# Fitting a nanobody to a YpoC family protein

The helical site on this YpoC family protein, from an unclassified Psychrobacillus, mixes acidic and polar side chains with exposed hydrocarbon. A binder must cover the greasy patches while compensating polar groups for the water they lose. Nothing here is measured: structures and outcomes are all computed.

Target: MWKFKDVNFDEEFAQWEQLQHQLTELFKHKSESKIELMSLGIQLFESILVKVEEITFQREEIAQSTVSPLNVSERYEFVLSNSGNYAAFRQLDELFKETKKIIARKRVMERAQATESL

Starting nanobody: QVQLQESGGGLVQAGDSLRLSCAASGRTASLMITGWFRQAPGKEREFVAASGVIDHYADSVKGRFTISRNNAKNTVYLQMNSLKPEDTAVYYCVAGLQGSLLRFRGGGGIDYWGQGTQVTVSS

In silico complex, binder last:
Amino acid sequence: MWKFKDVNFDEEFAQWEQLQHQLTELFKHKSESKIELMSLGIQLFESILVKVEEITFQREEIAQSTVSPLNVSERYEFVLSNSGNYAAFRQLDELFKETKKIIARKRVMERAQATESL
Amino acid sequence: QVQLQESGGGLVQAGDSLRLSCAASGRTASLMITGWFRQAPGKEREFVAASGVIDHYADSVKGRFTISRNNAKNTVYLQMNSLKPEDTAVYYCVAGLQGSLLRFRGGGGIDYWGQGTQVTVSS
Repeated sequence: MWKFKDVNFDEEFAQWEQLQHQLTELFKHKSESKIELMSLGIQLFESILVKVEEITFQREEIAQSTVSPLNVSERYEFVLSNSGNYAAFRQLDELFKETKKIIARKRVMERAQATESL
Repeated sequence: QVQLQESGGGLVQAGDSLRLSCAASGRTASLMITGWFRQAPGKEREFVAASGVIDHYADSVKGRFTISRNNAKNTVYLQMNSLKPEDTAVYYCVAGLQGSLLRFRGGGGIDYWGQGTQVTVSS
């Protein structure tokens, strides 16, 4: 059984930190390379989503649809449709930050449940 | 501006392996995701595998199929092990200019399709 505390997300978040710094410079200087790095950032974010999806499926949460992305929002669709825009980069950065907080919260909830079972 | 050419299909027995190849030519530097869809007789096209920052697979092939690529040759491979009769289909190499794997898996953001190669698995 997969638990959030046992799955490593640190590499993805560390890679985003590096990409975020690079993208900040590329957008500041209006470099065309920002499109390629935004695509890498999008795929990196989605690798986190896939890991979360696998954890929730293994815990037998009621996921009758085969594979759904984590509640895709208008914010994420904006990022996908506008990946060359600075606003989309900022939105992607916020999605990374929010997802990191969500994972941290789920790890805390898992620990509380385990203590309750003792 | 991108052409995709599949090869490696054929007729095999259940339990056999096959390796499909997809050679890309043209303006390949713009491709963000490359992968495979398949279409069995009388069914709709379905996602098989994609290669981008991560590799992703349909549940029905996970553990049996492996996607890989040789960037120097602009070639993507699909190693298919433990083939079953239900894997019988035309396999299409596909590629997209956009970077979302999840949209690609759902059939969106596919800009180029190959001609397809037939894989037939007999019992």

Numbering is sequential along each chain. Replacements are always in the nanobody, and each variant builds on the running best, initially the starting sequence.

## G to T at position 52, G to T at 99, S to K at 100

G52 in CDR2 grazes target Q43. In CDR3, the G99 backbone hydrogen-bonds to that glutamine, while S100 hydrogen-bonds to target E46 and rests against target L80.

The combination is predicted to be harmful and is dropped. No reliable pose emerges, perhaps because larger side chains crowd the loop.

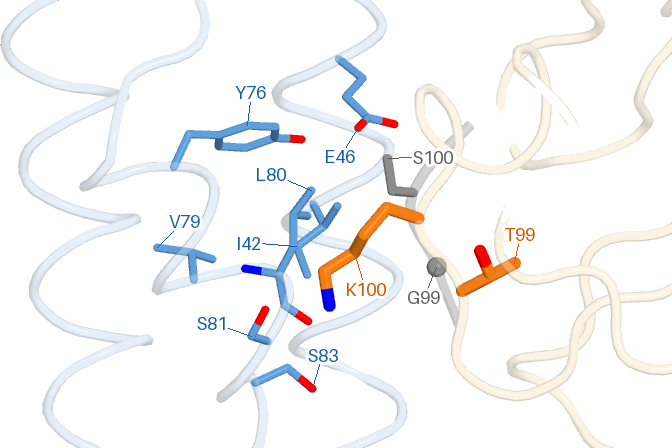
Replacements at 99 and 100 overlaid on the earlier pose near target E46 and L80, with old side chains gray, new ones orange and target residues blue. In every panel, a dashed line is a polar contact in that particular model; the text follows the consensus of the predictions, so the two can differ.

## S to A at position 100, L to Y at 102, R to I at 105

S100 and the L102 backbone hydrogen-bond to target E46; R105, also in CDR3, forms a salt bridge with target E53.

Predicted to be harmful, this variant is discarded. Its placement is uncertain, but losing a hydroxyl and a positive charge plausibly deprives both glutamates of partners.

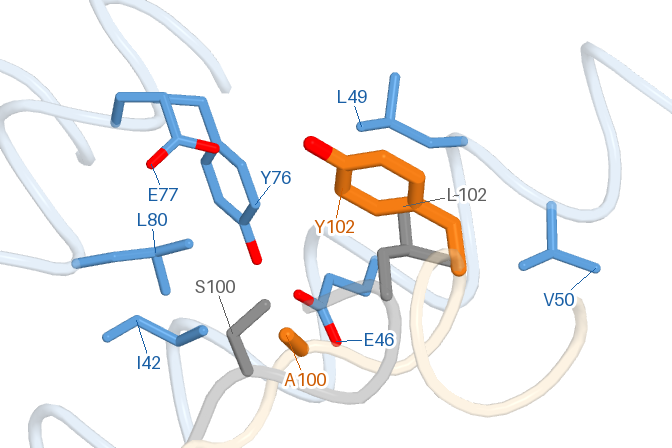
Replacements at 100 and 102 beside target E46, V50 and L80.

## L to Y at position 101, R to Y at 105

The L101 backbone bonds to target E46, and R105 pairs with target E53.

These replacements are predicted to be harmful and are left behind. Without a dependable pose, the lost salt bridge is only a suspect.

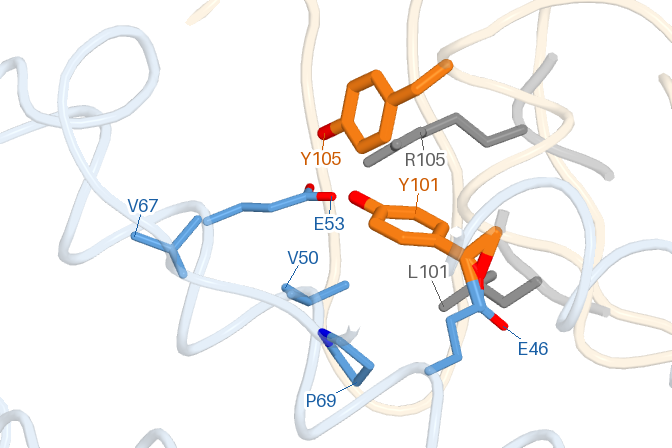
Tyrosines at 101 and 105 near target E46, V50 and E53.

## H to K at position 56, S to M at 100

H56 in CDR2 lies against target V50; S100 bonds to target E46.

The running best stands, as this pair is predicted to be harmful. The complex is unresolved, though methionine cannot supply serine's hydroxyl.

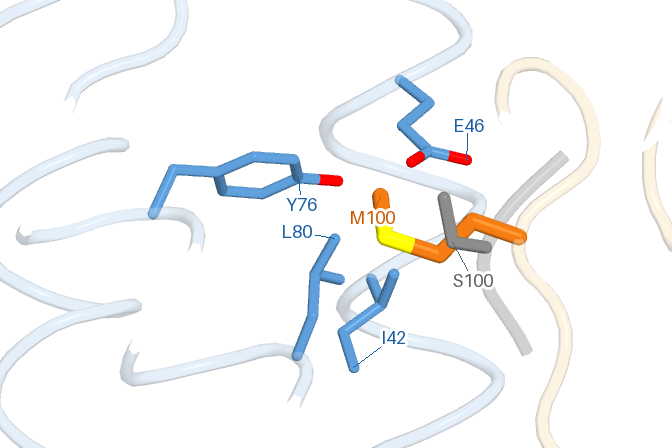
Methionine at 100 overlaid on the earlier pose near target E46 and L80.

## L to V at position 97, L to Y at 101, L to V at 102

In CDR3, L97 has no steady contact, while the L101 and L102 backbones bond to target E46.

This set is predicted to be helpful and becomes the running best. Both bonds persist, Y101 reaches target V50, and V97 brushes target S39. The Q98 backbone gains a bond to that serine, and M32 meets target L40. Added contact around an intact core may explain the gain.

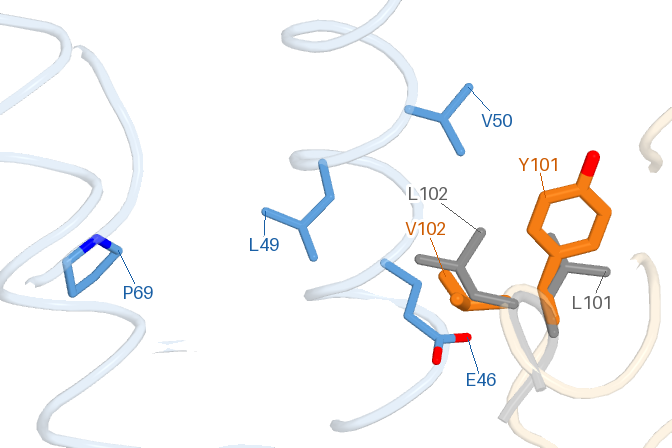
Replacements at 101 and 102 beside target E46, L49 and V50.

## I to V at position 33, Y to H at 101, V to I at 102

I33 in CDR1 skims target Q43. Y101 and V102 hold target E46 through their backbones, and Y101 covers target V50.

The changes are predicted to be strongly harmful and are dropped. No trustworthy pose is available to explain why.

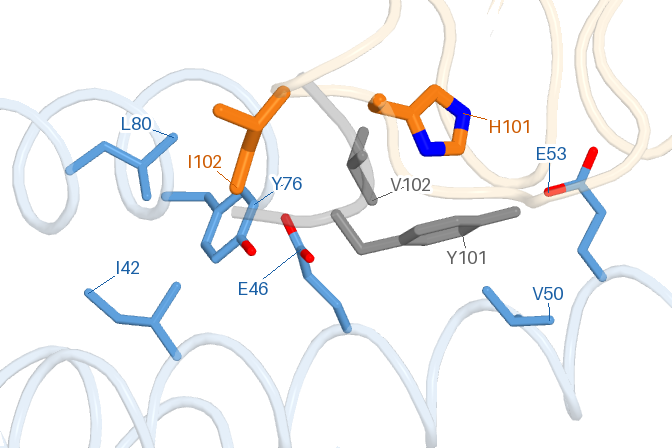
Replacements at 101 and 102 near target E46 and V50.

## M to Y at position 32, V to K at 102, R to Y at 103

M32 in CDR1 contacts target E36, S39, L40 and Q43. V102 leans on target E46, while R103 bridges to target E77 and lies against target L80.

This variant, predicted to be very harmful, is rejected. Its pose is uncertain; removing the charge pair may contribute.

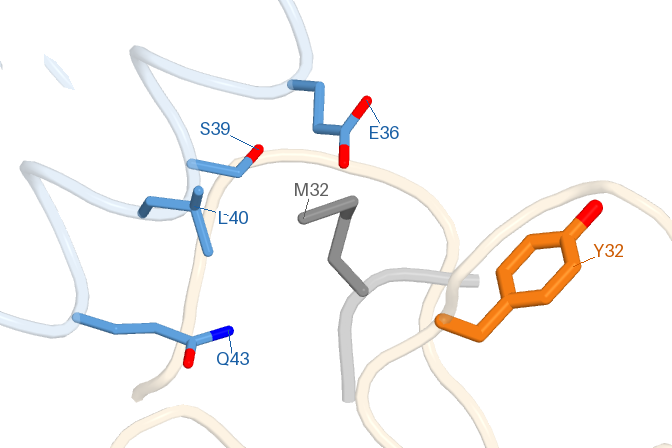
Tyrosine at 32 overlaid on the earlier pose near target E36, S39, L40 and Q43.

## I to T at position 33, V to R at 102, R to N at 105

I33 grazes target Q43, V102 contacts target E46, and R105 pairs with target E53.

Nothing carries forward, since the set is predicted to be severely harmful. No clear pose results. Arginine at 102 apparently cannot compensate for the other changes.

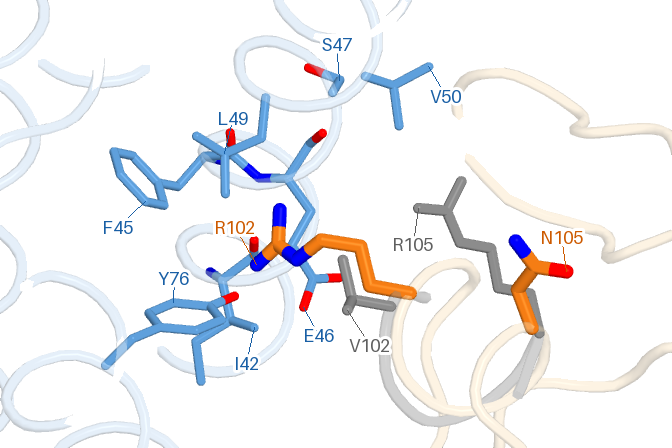
Replacements at 102 and 105 overlaid on the earlier pose near target E46 and L49.

## H to D at position 56, V to I at 97, R to G at 105

H56 touches target V50, V97 brushes target S39, and R105 bridges to target E53.

The variant is predicted to be strongly harmful and is set aside. Its placement is unresolved, but a more negative binder probably suits this acidic surface poorly.

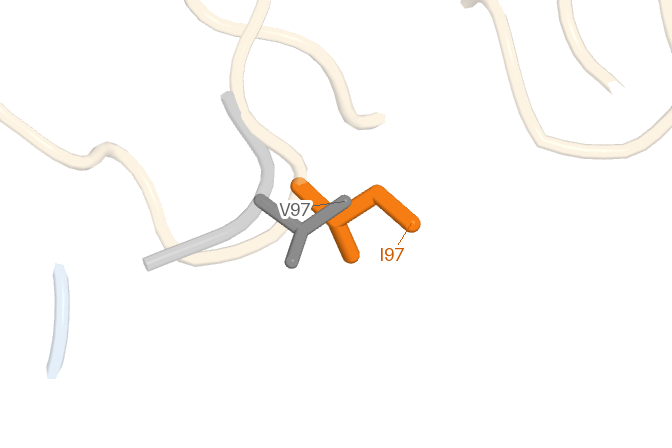
Isoleucine at 97 overlaid on the earlier pose, with no target residue close enough to draw.

## I to H at position 54, S to V at 100, R to F at 105

I54 in CDR2 rests on target S47; S100 and R105 engage target E46 and E53, respectively.

Predicted to be very harmful, these replacements are discarded. There is no reliable pose, possibly because hydrocarbon replaces two partners of carboxylates.

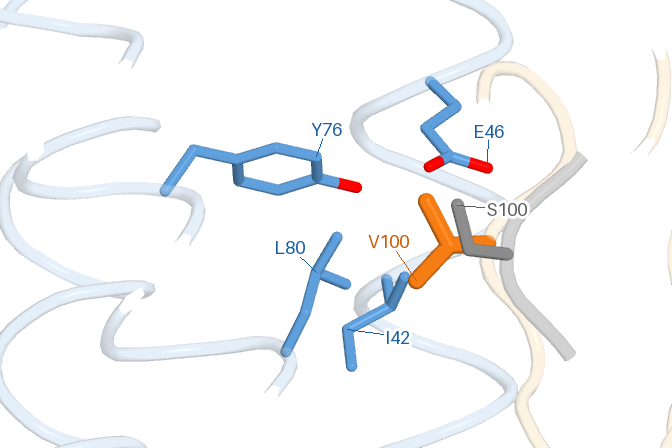
Valine at 100 overlaid on the earlier pose near target E46 and L80.

## G to D at position 52, S to G at 100, R to Y at 103

G52 skims target Q43, S100 bonds to target E46, and R103 pairs with target E77.

The running best stays, for this trio is predicted to be severely harmful. The geometry is uncertain, but adding an acid while removing arginine may weaken electrostatic attraction.

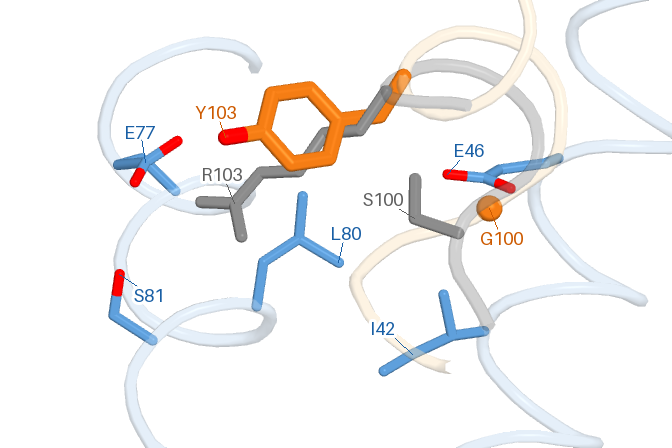
Replacements at 100 and 103 overlaid on the earlier pose near target E46, E77 and L80.

## V to A at position 102, R to P at 103

V102 contacts target E46; R103 engages target E77 and L80.

This pair is predicted to be strongly harmful and is dropped. No dependable complex emerges. Proline removes the charge and may distort the loop, while alanine offers less surface.

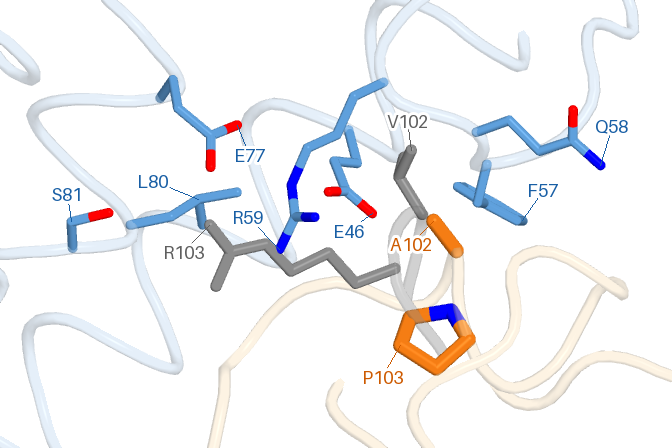
Replacements at 102 and 103 near target E46, E77 and L80.

## A to S at position 29, M to A at 32, H to I at 56

A29 in CDR1 lacks a steady contact. M32 spans target E36, S39 and L40, and H56 touches target V50.

Together they are predicted to be helpful, giving a new running best. S29 grazes target E36, A32 retains only a backbone bond to target Q43, and I56 has no steady partner. G99 loses its bond to target Q43, but the V97 backbone bonds to target S39 and Q98 meets target L80. CDR3 may settle differently, although these mixed changes do not clearly explain the gain.

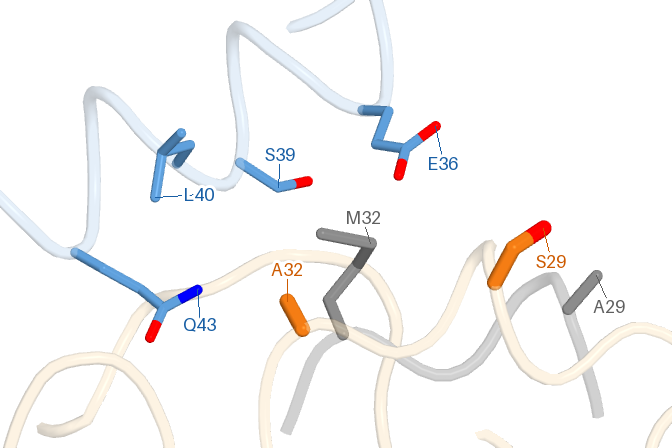
Replacements at 29 and 32 beside target E36, S39, L40 and Q43.

## I to V at position 54, Y to L at 101, R to K at 103

I54 now covers target S47 and V50, Y101 bonds to target Q43 and E46, and R103 engages target E77, L80 and S81.

The set is predicted to be very harmful and is rejected. V54, L101 and K103 retain only target S47, E46 and E77, respectively. I56 reaches target V50, but V97 and Q98 lose their new contacts. Preserving the salt bridge seems insufficient when surrounding contacts thin out.

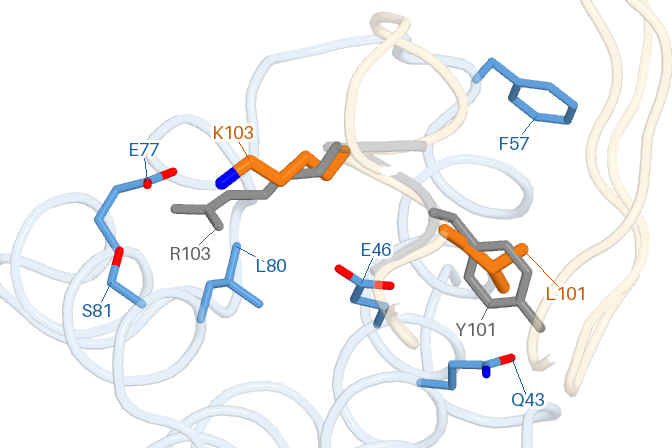
Replacements at 101 and 103 near target Q43, E77 and L80.

## V to A at position 97, V to I at 102

The V97 backbone bonds to target S39. V102 bonds to target E46 and also touches target I62.

Predicted to be helpful, both replacements are kept. Those contacts persist, I56 meets target V50, and R105 lies against target R59 despite their like charges, while Q98 leaves target L80. Subtle repacking may be responsible. I102 also appeared in a rejected variant, so context apparently matters.

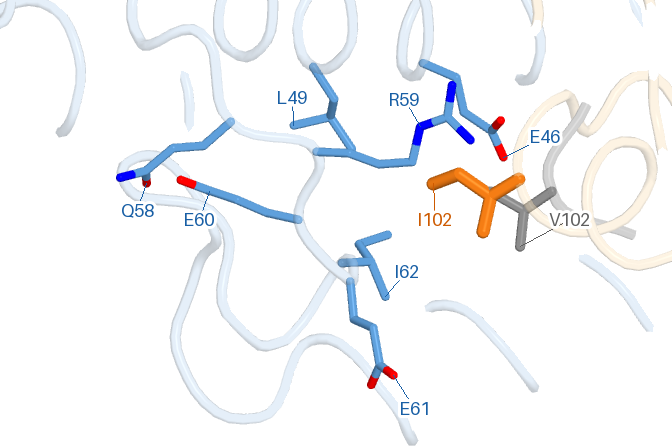
Isoleucine at 102 beside target E46, L49 and I62.

## What the predictions favor

This last variant is the overall best, predicted to be far better than the start: QVQLQESGGGLVQAGDSLRLSCAASGRTSSLAITGWFRQAPGKEREFVAASGVIDIYADSVKGRFTISRNNAKNTVYLQMNSLKPEDTAVYYCVAGAQGSYIRFRGGGGIDYWGQGTQVTVSS

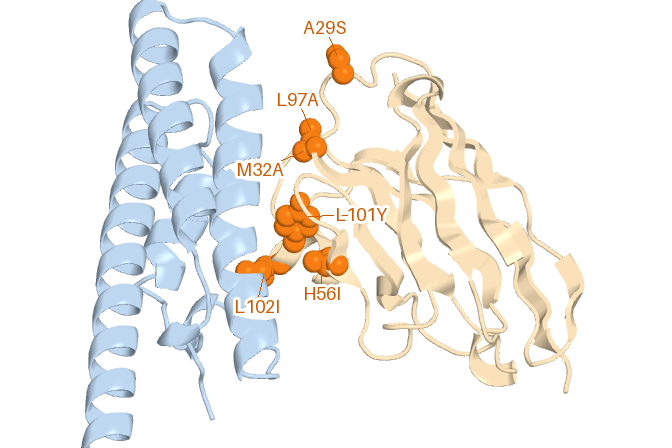
The final complex, with the target pale blue, the binder pale orange and changed side chains as orange spheres.

CDR3 carries the modelled interface. The predictions favor surrounding target E46 with a small hydroxyl side chain at binder position 100 and the backbones of 101 and 102. They favor tyrosine at 101 against target Q43, a branched aliphatic residue at 102, and arginines at 103 and 105 for target E77 and E53. Backbone bonds from binder positions 97 to 99 reach target S39 and Q43, while aliphatic CDR2 residues at 53, 54 and 56 cover target Q43, S47 and V50. Alanine is accommodated at binder positions 32 and 97.

Because replacements always come in groups, individual contributions remain inferences. The clearest pattern is what to avoid: every variant that replaces the binder's S100, R103 or R105 is predicted to be harmful.